Side-chain substitutions in a nanobody against a DUF3558 domain-containing protein

The target is a DUF3558 domain-containing protein from Plantactinospora sp. KBS50, possibly a single domain of it: MPVTVSRSGGFAGGAETIAVRADGSWTRKGSGSPRSGSLTAEQRNRLWSLLGDPRLAGEAGTHQRQGCADTYEWTVAAGSTKVDYTECLAPANRPPVAAAVAELVDTATR

The starting binder is a 114-residue nanobody: QVQLVESGGGLVQVGGSLRLSCVVSGSDFSNAIVGWYRQAPGKRREMVADIFFNGNTFYAGSVKGRFTISRDNAKKTSYLQMNNVKPEDTGVYYCRLFNGARYWGQGTQVTVSS

Predicted structure:
Amino acid sequence: MPVTVSRSGGFAGGAETIAVRADGSWTRKGSGSPRSGSLTAEQRNRLWSLLGDPRLAGEAGTHQRQGCADTYEWTVAAGSTKVDYTECLAPANRPPVAAAVAELVDTATR
Amino acid sequence: QVQLVESGGGLVQVGGSLRLSCVVSGSDFSNAIVGWYRQAPGKRREMVADIFFNGNTFYAGSVKGRFTISRDNAKKTSYLQMNNVKPEDTGVYYCRLFNGARYWGQGTQVTVSS
Repeated sequence: MPVTVSRSGGFAGGAETIAVRADGSWTRKGSGSPRSGSLTAEQRNRLWSLLGDPRLAGEAGTHQRQGCADTYEWTVAAGSTKVDYTECLAPANRPPVAAAVAELVDTATR
Repeated sequence: QVQLVESGGGLVQVGGSLRLSCVVSGSDFSNAIVGWYRQAPGKRREMVADIFFNGNTFYAGSVKGRFTISRDNAKKTSYLQMNNVKPEDTGVYYCRLFNGARYWGQGTQVTVSS
């Protein structure tokens, strides 16, 4: 299942969008030239385990905290599910499956 | 505050076994992903194993079949059973908890000697 992870805000205010296709190929667009690559088999297996977690649909919607300075805003979009959250949320209030997807995709495509 | 305390590191001979433990406090352990990472001198920290809250496990290719990750939710503890260790397994082993944010332990040294 394809997934798109977007990050915006932070101190510099830039935006990045990472698109991962069903075959594990990806593109990352932000500041500078676009990059592309492919996830390893291990990275794909971890990603698909997260995307198949039934809790992900229940995390759909917006999870925000006011008063955060220089925080990143994350969006995870997979199929009809879209999860938006601010990075500065207390851990108990973060959408755990969507945040794990964002973290895996961000790290794997650097 | 979330704390992760690793233990069980030390000297082990090639082909031997060692069991690492990570005790977690200050967090809802049952709804977190727990993992073990390692860092050899001059190398980047690499994933060794993850265990998800539903019991699914994932391993780096270099340790698959030799290492086993497990968790005990009642004790808020994760274990890494290291069998048939190799010199390449030498490094600092870190416990990692992910519950929407990342938390790291201080690390425990594993040294594999011939």

The site is largely helical. One stretch of the target contributes Glu42, Asn45, Arg46, Ser49, Leu50, Asp53 and Arg55, and another contributes Pro91, Ala92, Arg94, Pro96, Val97, Ala99, Ala100 and Glu103, with Asp53 and Arg94 lying in loops. The starting binder meets the first stretch mainly through CDR2 and the second through CDR3. Both chains are numbered sequentially, without an antibody numbering scheme. All structures and effects reported here come from computational prediction, and none has been measured.

The first step is F53M in CDR2, where the binder's Phe53 rests against target Arg55. Computed binding goes up, and the variant becomes the running best. Met53 keeps that contact, adds a backbone hydrogen bond with Arg55 and reaches target Pro96 and Val97. Binder Asn31 and Ala101 also settle against target Pro96 and Pro91, respectively. A flexible nonpolar chain probably fits this patch more easily than a rigid ring.

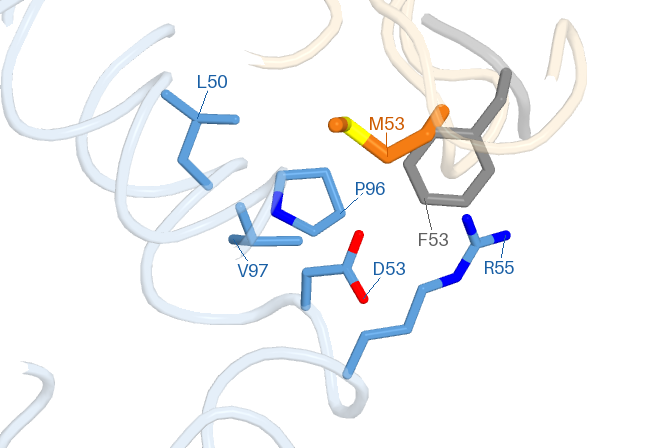
F53M beside target Arg55, Pro96 and Val97, with the old side chain in gray, the new one in orange and target residues in blue. Here and below, any dashes link polar atoms that lie close in one sampled model; the discussion ignores those that don't recur across predictions.

Next, F98T replaces a CDR3 ring that lies across target Ala99, Ala100 and Glu103. Predicted affinity falls sharply. The variant cannot be placed reliably on the target, so its contacts are unknown. Small alanines leave a helix surface open to a flat ring, and threonine is probably too short to cover it.

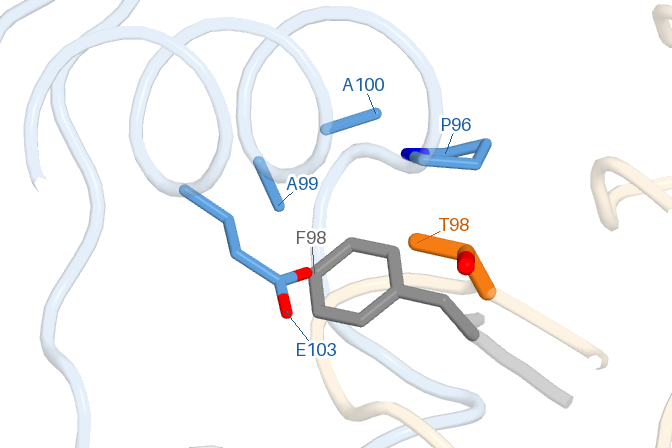
F98T near target Pro96, Ala99, Ala100 and Glu103.

R102K alters a CDR3 arginine that lies against target Glu103 and forms a salt bridge with it, while sitting near the like charge of target Arg110. The variant comes out behind in the prediction. Its position on the target is uncertain, and since lysine keeps the positive charge, the cause is unclear.

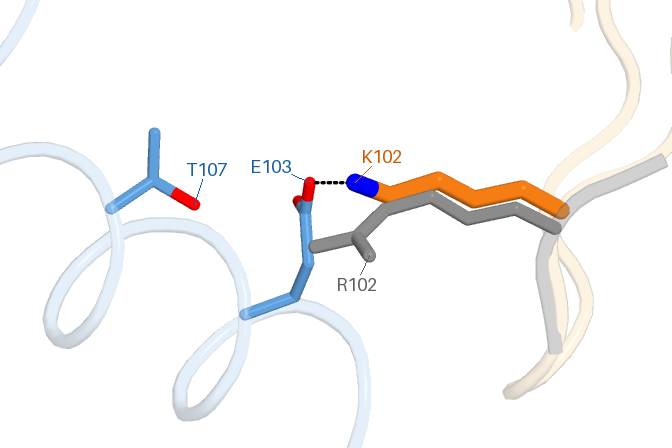
R102K with target Glu103 and Thr107.

F98L puts leucine in place of the binder's ring over target Ala99, Ala100 and Glu103. This is predicted to impair binding severely, and no dependable arrangement of the complex emerges. Nonpolar character alone seems insufficient, perhaps because a branched side chain cannot reproduce a flat face.

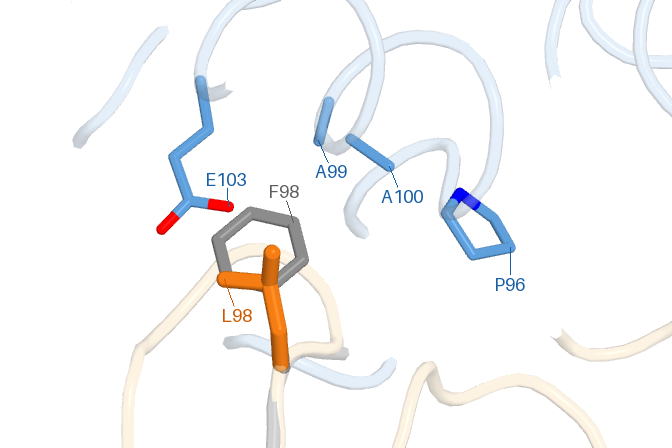
F98L overlaid on the earlier design's pose, near target Ala99, Ala100 and Glu103.

F98W enlarges the same ring on the same stretch of target helix. Computed binding goes down a long way, again without a trustworthy placement. Tryptophan is flat and aromatic, so the result suggests that the space limits size as well as shape.

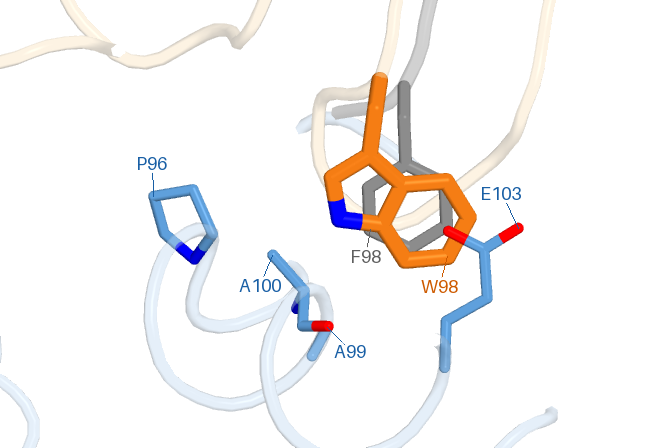
F98W shown with target Pro96, Ala99, Ala100 and Glu103.

In CDR1, S30Y changes a serine whose link to target Arg55 is a backbone hydrogen bond. Predicted affinity is essentially unchanged, and the running best keeps Ser30. Tyr30 preserves the backbone bond, adds another hydrogen bond and leans against Arg55. These additions may be worth little beside a mobile loop arginine that water can solvate equally well.

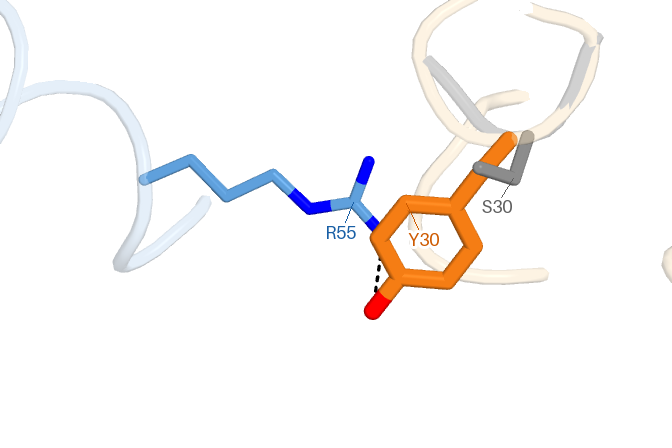
S30Y next to target Arg55.

G100T adds a side chain to the CDR3 glycine that makes a backbone hydrogen bond with target Arg94. The variant comes out far behind in the prediction, and its docking is too uncertain to interpret. Glycine permits close approach and unusual backbone angles, either of which threonine could prevent.

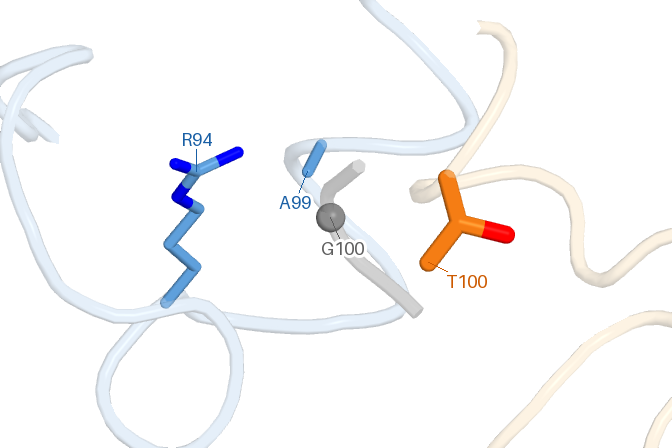
G100T superimposed on the earlier design's pose, with target Arg94 and Ala99.

N99A shortens the neighboring CDR3 asparagine, which only grazes target Pro91. Predicted affinity rises substantially, and the substitution joins F53M in the running best. Binder Ala99 makes just light contact with target Pro91 and Ala92, while binder Arg102 stops lying against Glu103 but keeps its salt bridge. These small shifts do not explain so large a gain. Removing a polar amide from a nonpolar neighborhood may help, as may a change in the loop's preferred shape.

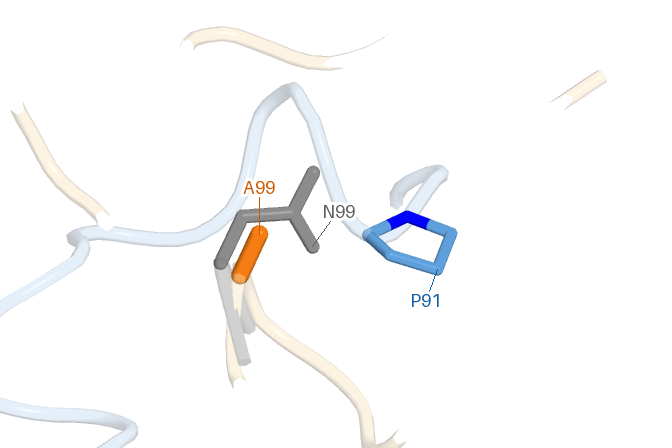
N99A beside target Pro91.

M53F restores the original ring in this new background, where binder Met53 touches target Leu50, Arg55 and Val97 and has a backbone hydrogen bond with Arg55. Computed binding goes down, so methionine stays. Phe53 touches the same residues and also target Asp53, but the backbone bond disappears, as does the hydrogen bond from binder Asn54 to the backbone of target Ser49. The ring appears to fit at the cost of displacing CDR2.

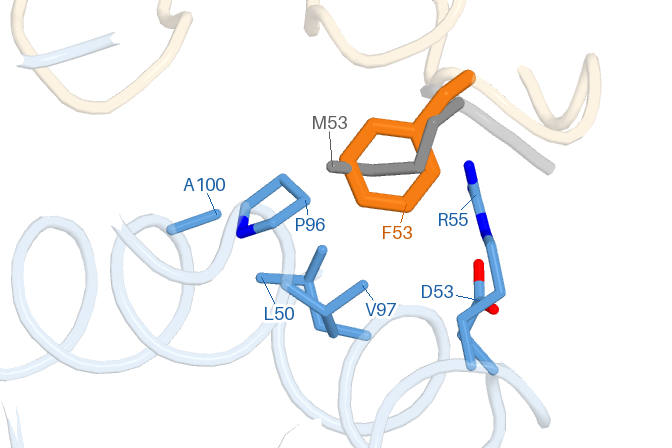
M53F among target Leu50, Asp53, Arg55 and Val97.

F98Y adds a hydroxyl to the binder's ring on target Ala99, Ala100 and Glu103. The predicted result is a large drop in affinity. Tyr98 retains these contacts and gains a hydrogen bond to the backbone of target Ala99, but binder Arg96 loses its salt bridge with Glu103. Accommodating even one extra oxygen may disturb the surrounding fit by more than the new bond repays.

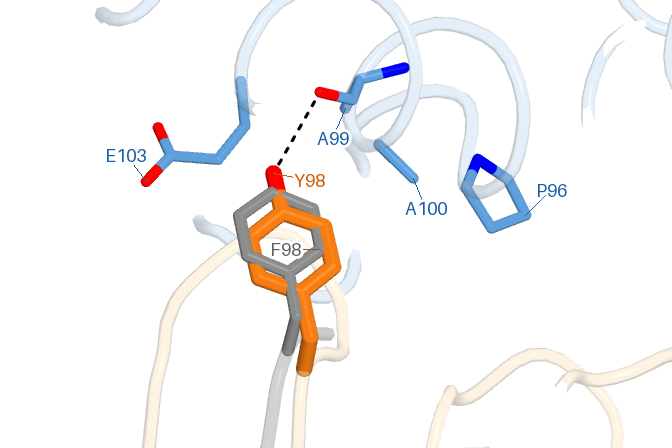
F98Y against target Ala99, Ala100 and Glu103.

G100A places a single methyl group on the binder glycine whose backbone bonds with target Arg94. It is predicted to impair binding heavily, and the complex has no well-defined geometry. Together with the threonine result, this suggests that the loop's conformation or clearance here allows no side chain.

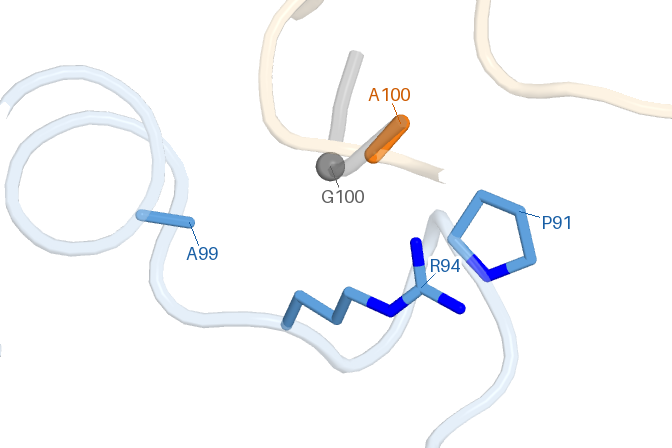
G100A near target Pro91, Arg94 and Ala99.

F98R exchanges the ring covering target Ala99, Ala100 and Glu103 for a long, positively charged side chain. Computed binding goes down steeply, leaving the binder's placement in doubt. Although arginine could in principle pair with Glu103, its charged group is probably a poor cover for the alanines.

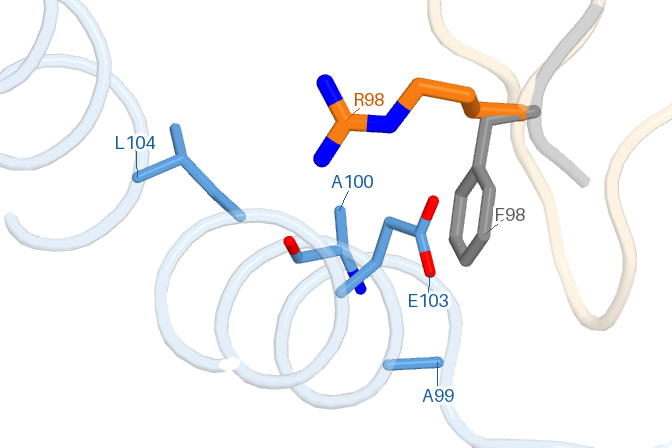
F98R laid onto the earlier design's pose, with target Ala99, Ala100, Glu103 and Leu104.

R102P replaces the CDR3 arginine that still forms a salt bridge with target Glu103. The variant comes out ahead in the prediction, and Pro102 is carried forward with Met53 and Ala99. The proline has no persistent contact with the target, so that salt bridge is dispensable in this background, where binder Arg96 also pairs with Glu103. Proline restricts the backbone and may hold CDR3 in a favorable shape, which lysine would not do, although the contacts cannot confirm this.

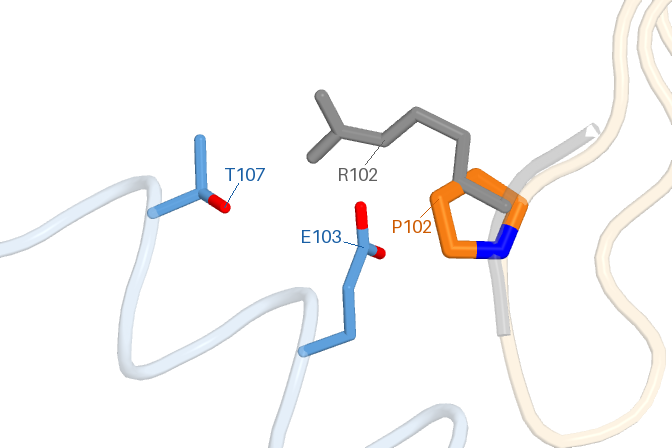
R102P shown with target Glu103 and Thr107.

The next step, N31R, changes a CDR1 asparagine that hydrogen bonds with target Arg55 and rests on target Pro96. Predicted affinity falls. Arg31 still touches Pro96, but the hydrogen bond gives way to two positive charges in close proximity, and binder Met53 loses its backbone bond with Arg55. Repulsion probably unsettles the contacts around this target arginine.

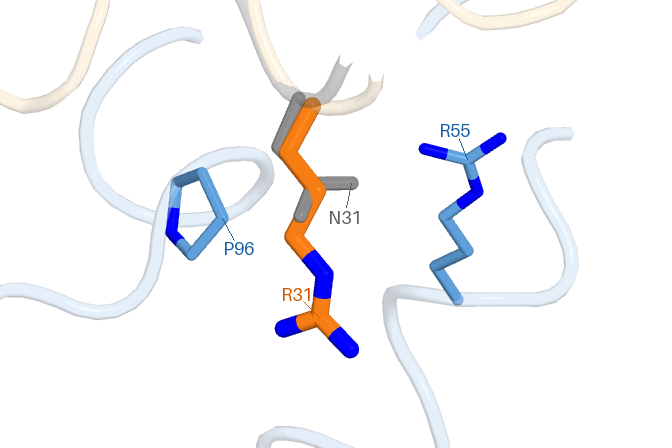
N31R beside target Arg55 and Pro96.

F52G removes the CDR2 ring that sits against target Arg46, Ser49 and Leu50. The variant lands far behind in the prediction, with no credible bound arrangement. Glycine presumably leaves this helix face uncovered and may also loosen the loop that carries Met53.

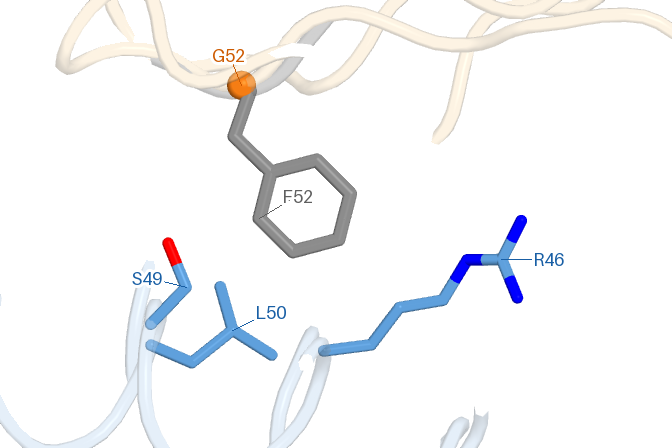
F52G overlaid on the earlier design's pose, with target Arg46, Ser49 and Leu50.

M53T shortens the binder's methionine, which now touches target Arg55 and Val97 and retains its backbone bond with Arg55. Computed binding goes down markedly. Thr53 hydrogen bonds with Arg55 but no longer reaches Val97. Binder Asn31 loses contact with target Pro96, binder Asn54 loses its bond to the backbone of target Ser49, and binder Arg96 ends up near the like charge of target Arg46. A short, branched residue apparently cannot fill the space, and the wider interface shifts.

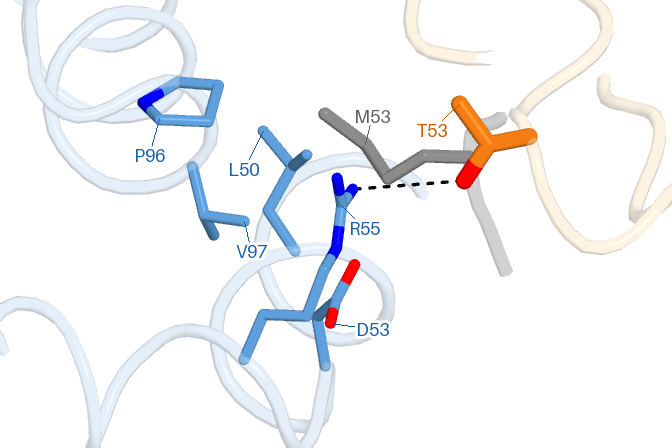
M53T with target Leu50, Arg55, Pro96 and Val97.

M53D introduces a negative charge at the same position, where methionine lies against target Arg55 and Val97. This is predicted to impair binding, though less than threonine does. The new aspartate forms a salt bridge with Arg55 but also sits close to the target's own Asp53. Binder Asn31 loses its contacts with Arg55 and Pro96, the bond from binder Asn54 to the Ser49 backbone is lost, and binder Arg96 again approaches target Arg46. The salt bridge probably offsets only part of the repulsion and the lost nonpolar contact.

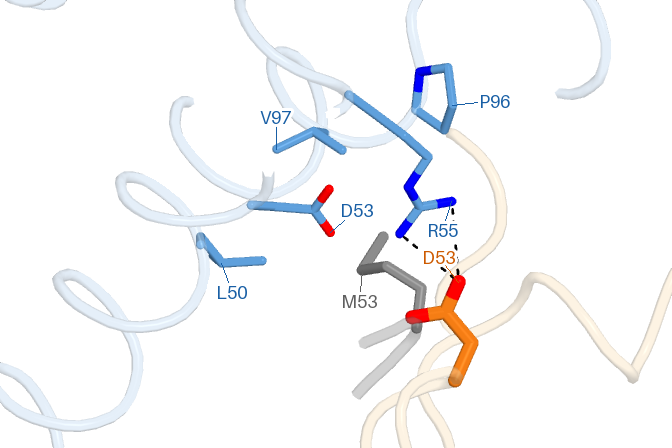
M53D near target Asp53, Arg55 and Val97.

M53Q swaps the methionine beside target Arg55 and Val97 for a polar residue of similar length. Predicted affinity falls by a wide margin, and the variant cannot be positioned with any certainty. Reach and flexibility seem insufficient without nonpolar character, which suits the neighboring valine and leucine.

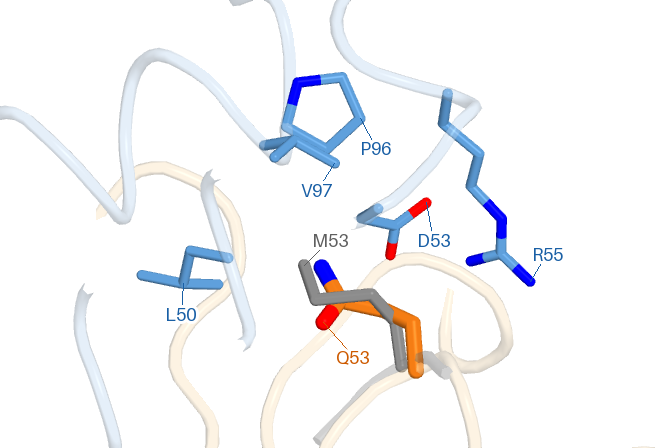
M53Q superimposed on the earlier design's pose, among target Leu50, Asp53, Arg55, Pro96 and Val97.

The best design overall combines F53M, N99A and R102P. It comes out far ahead of the starting binder in the prediction, and its interface is modelled with confidence.

Its sequence is: QVQLVESGGGLVQVGGSLRLSCVVSGSDFSNAIVGWYRQAPGKRREMVADIFMNGNTFYAGSVKGRFTISRDNAKKTSYLQMNNVKPEDTGVYYCRLFAGAPYWGQGTQVTVSS

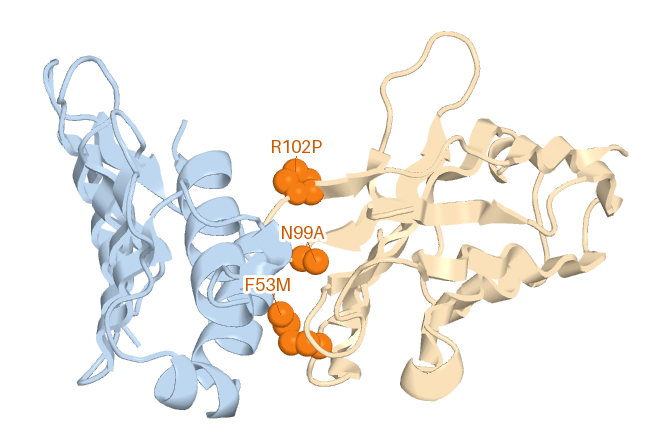
The final complex, with the target in pale blue, the binder in pale orange and the side chains that differ from the start as orange spheres.

Against this target, the predictions favor close nonpolar fit on the helices. Binder position 98 calls for phenylalanine over target Ala99, Ala100 and Glu103, with every smaller, larger or charged replacement tried faring far worse. Phe52 should be kept against target Arg46, Ser49 and Leu50, although only glycine was tested in its place. Position 53 does best with flexible, nonpolar methionine beside target Arg55 and Val97. In CDR3, the predictions favor alanine at 99, glycine at 100 for the backbone bond with target Arg94, and proline at 102.

Polar contacts surround this core. Binder Asn31 hydrogen bonds with target Arg55, while position 30 accepts serine or tyrosine. Binder Asp50 and Arg96 pair with target Arg46 and Glu103, respectively, and binder Asn54, Asn56 and Phe58 gather around target Ser49, but none of these was varied. The predictions disfavor arginine at 31 next to target Arg55, polar or charged residues at 53, side chains at 100, and new hydrogen bonds or salt bridges gained at the expense of the existing fit.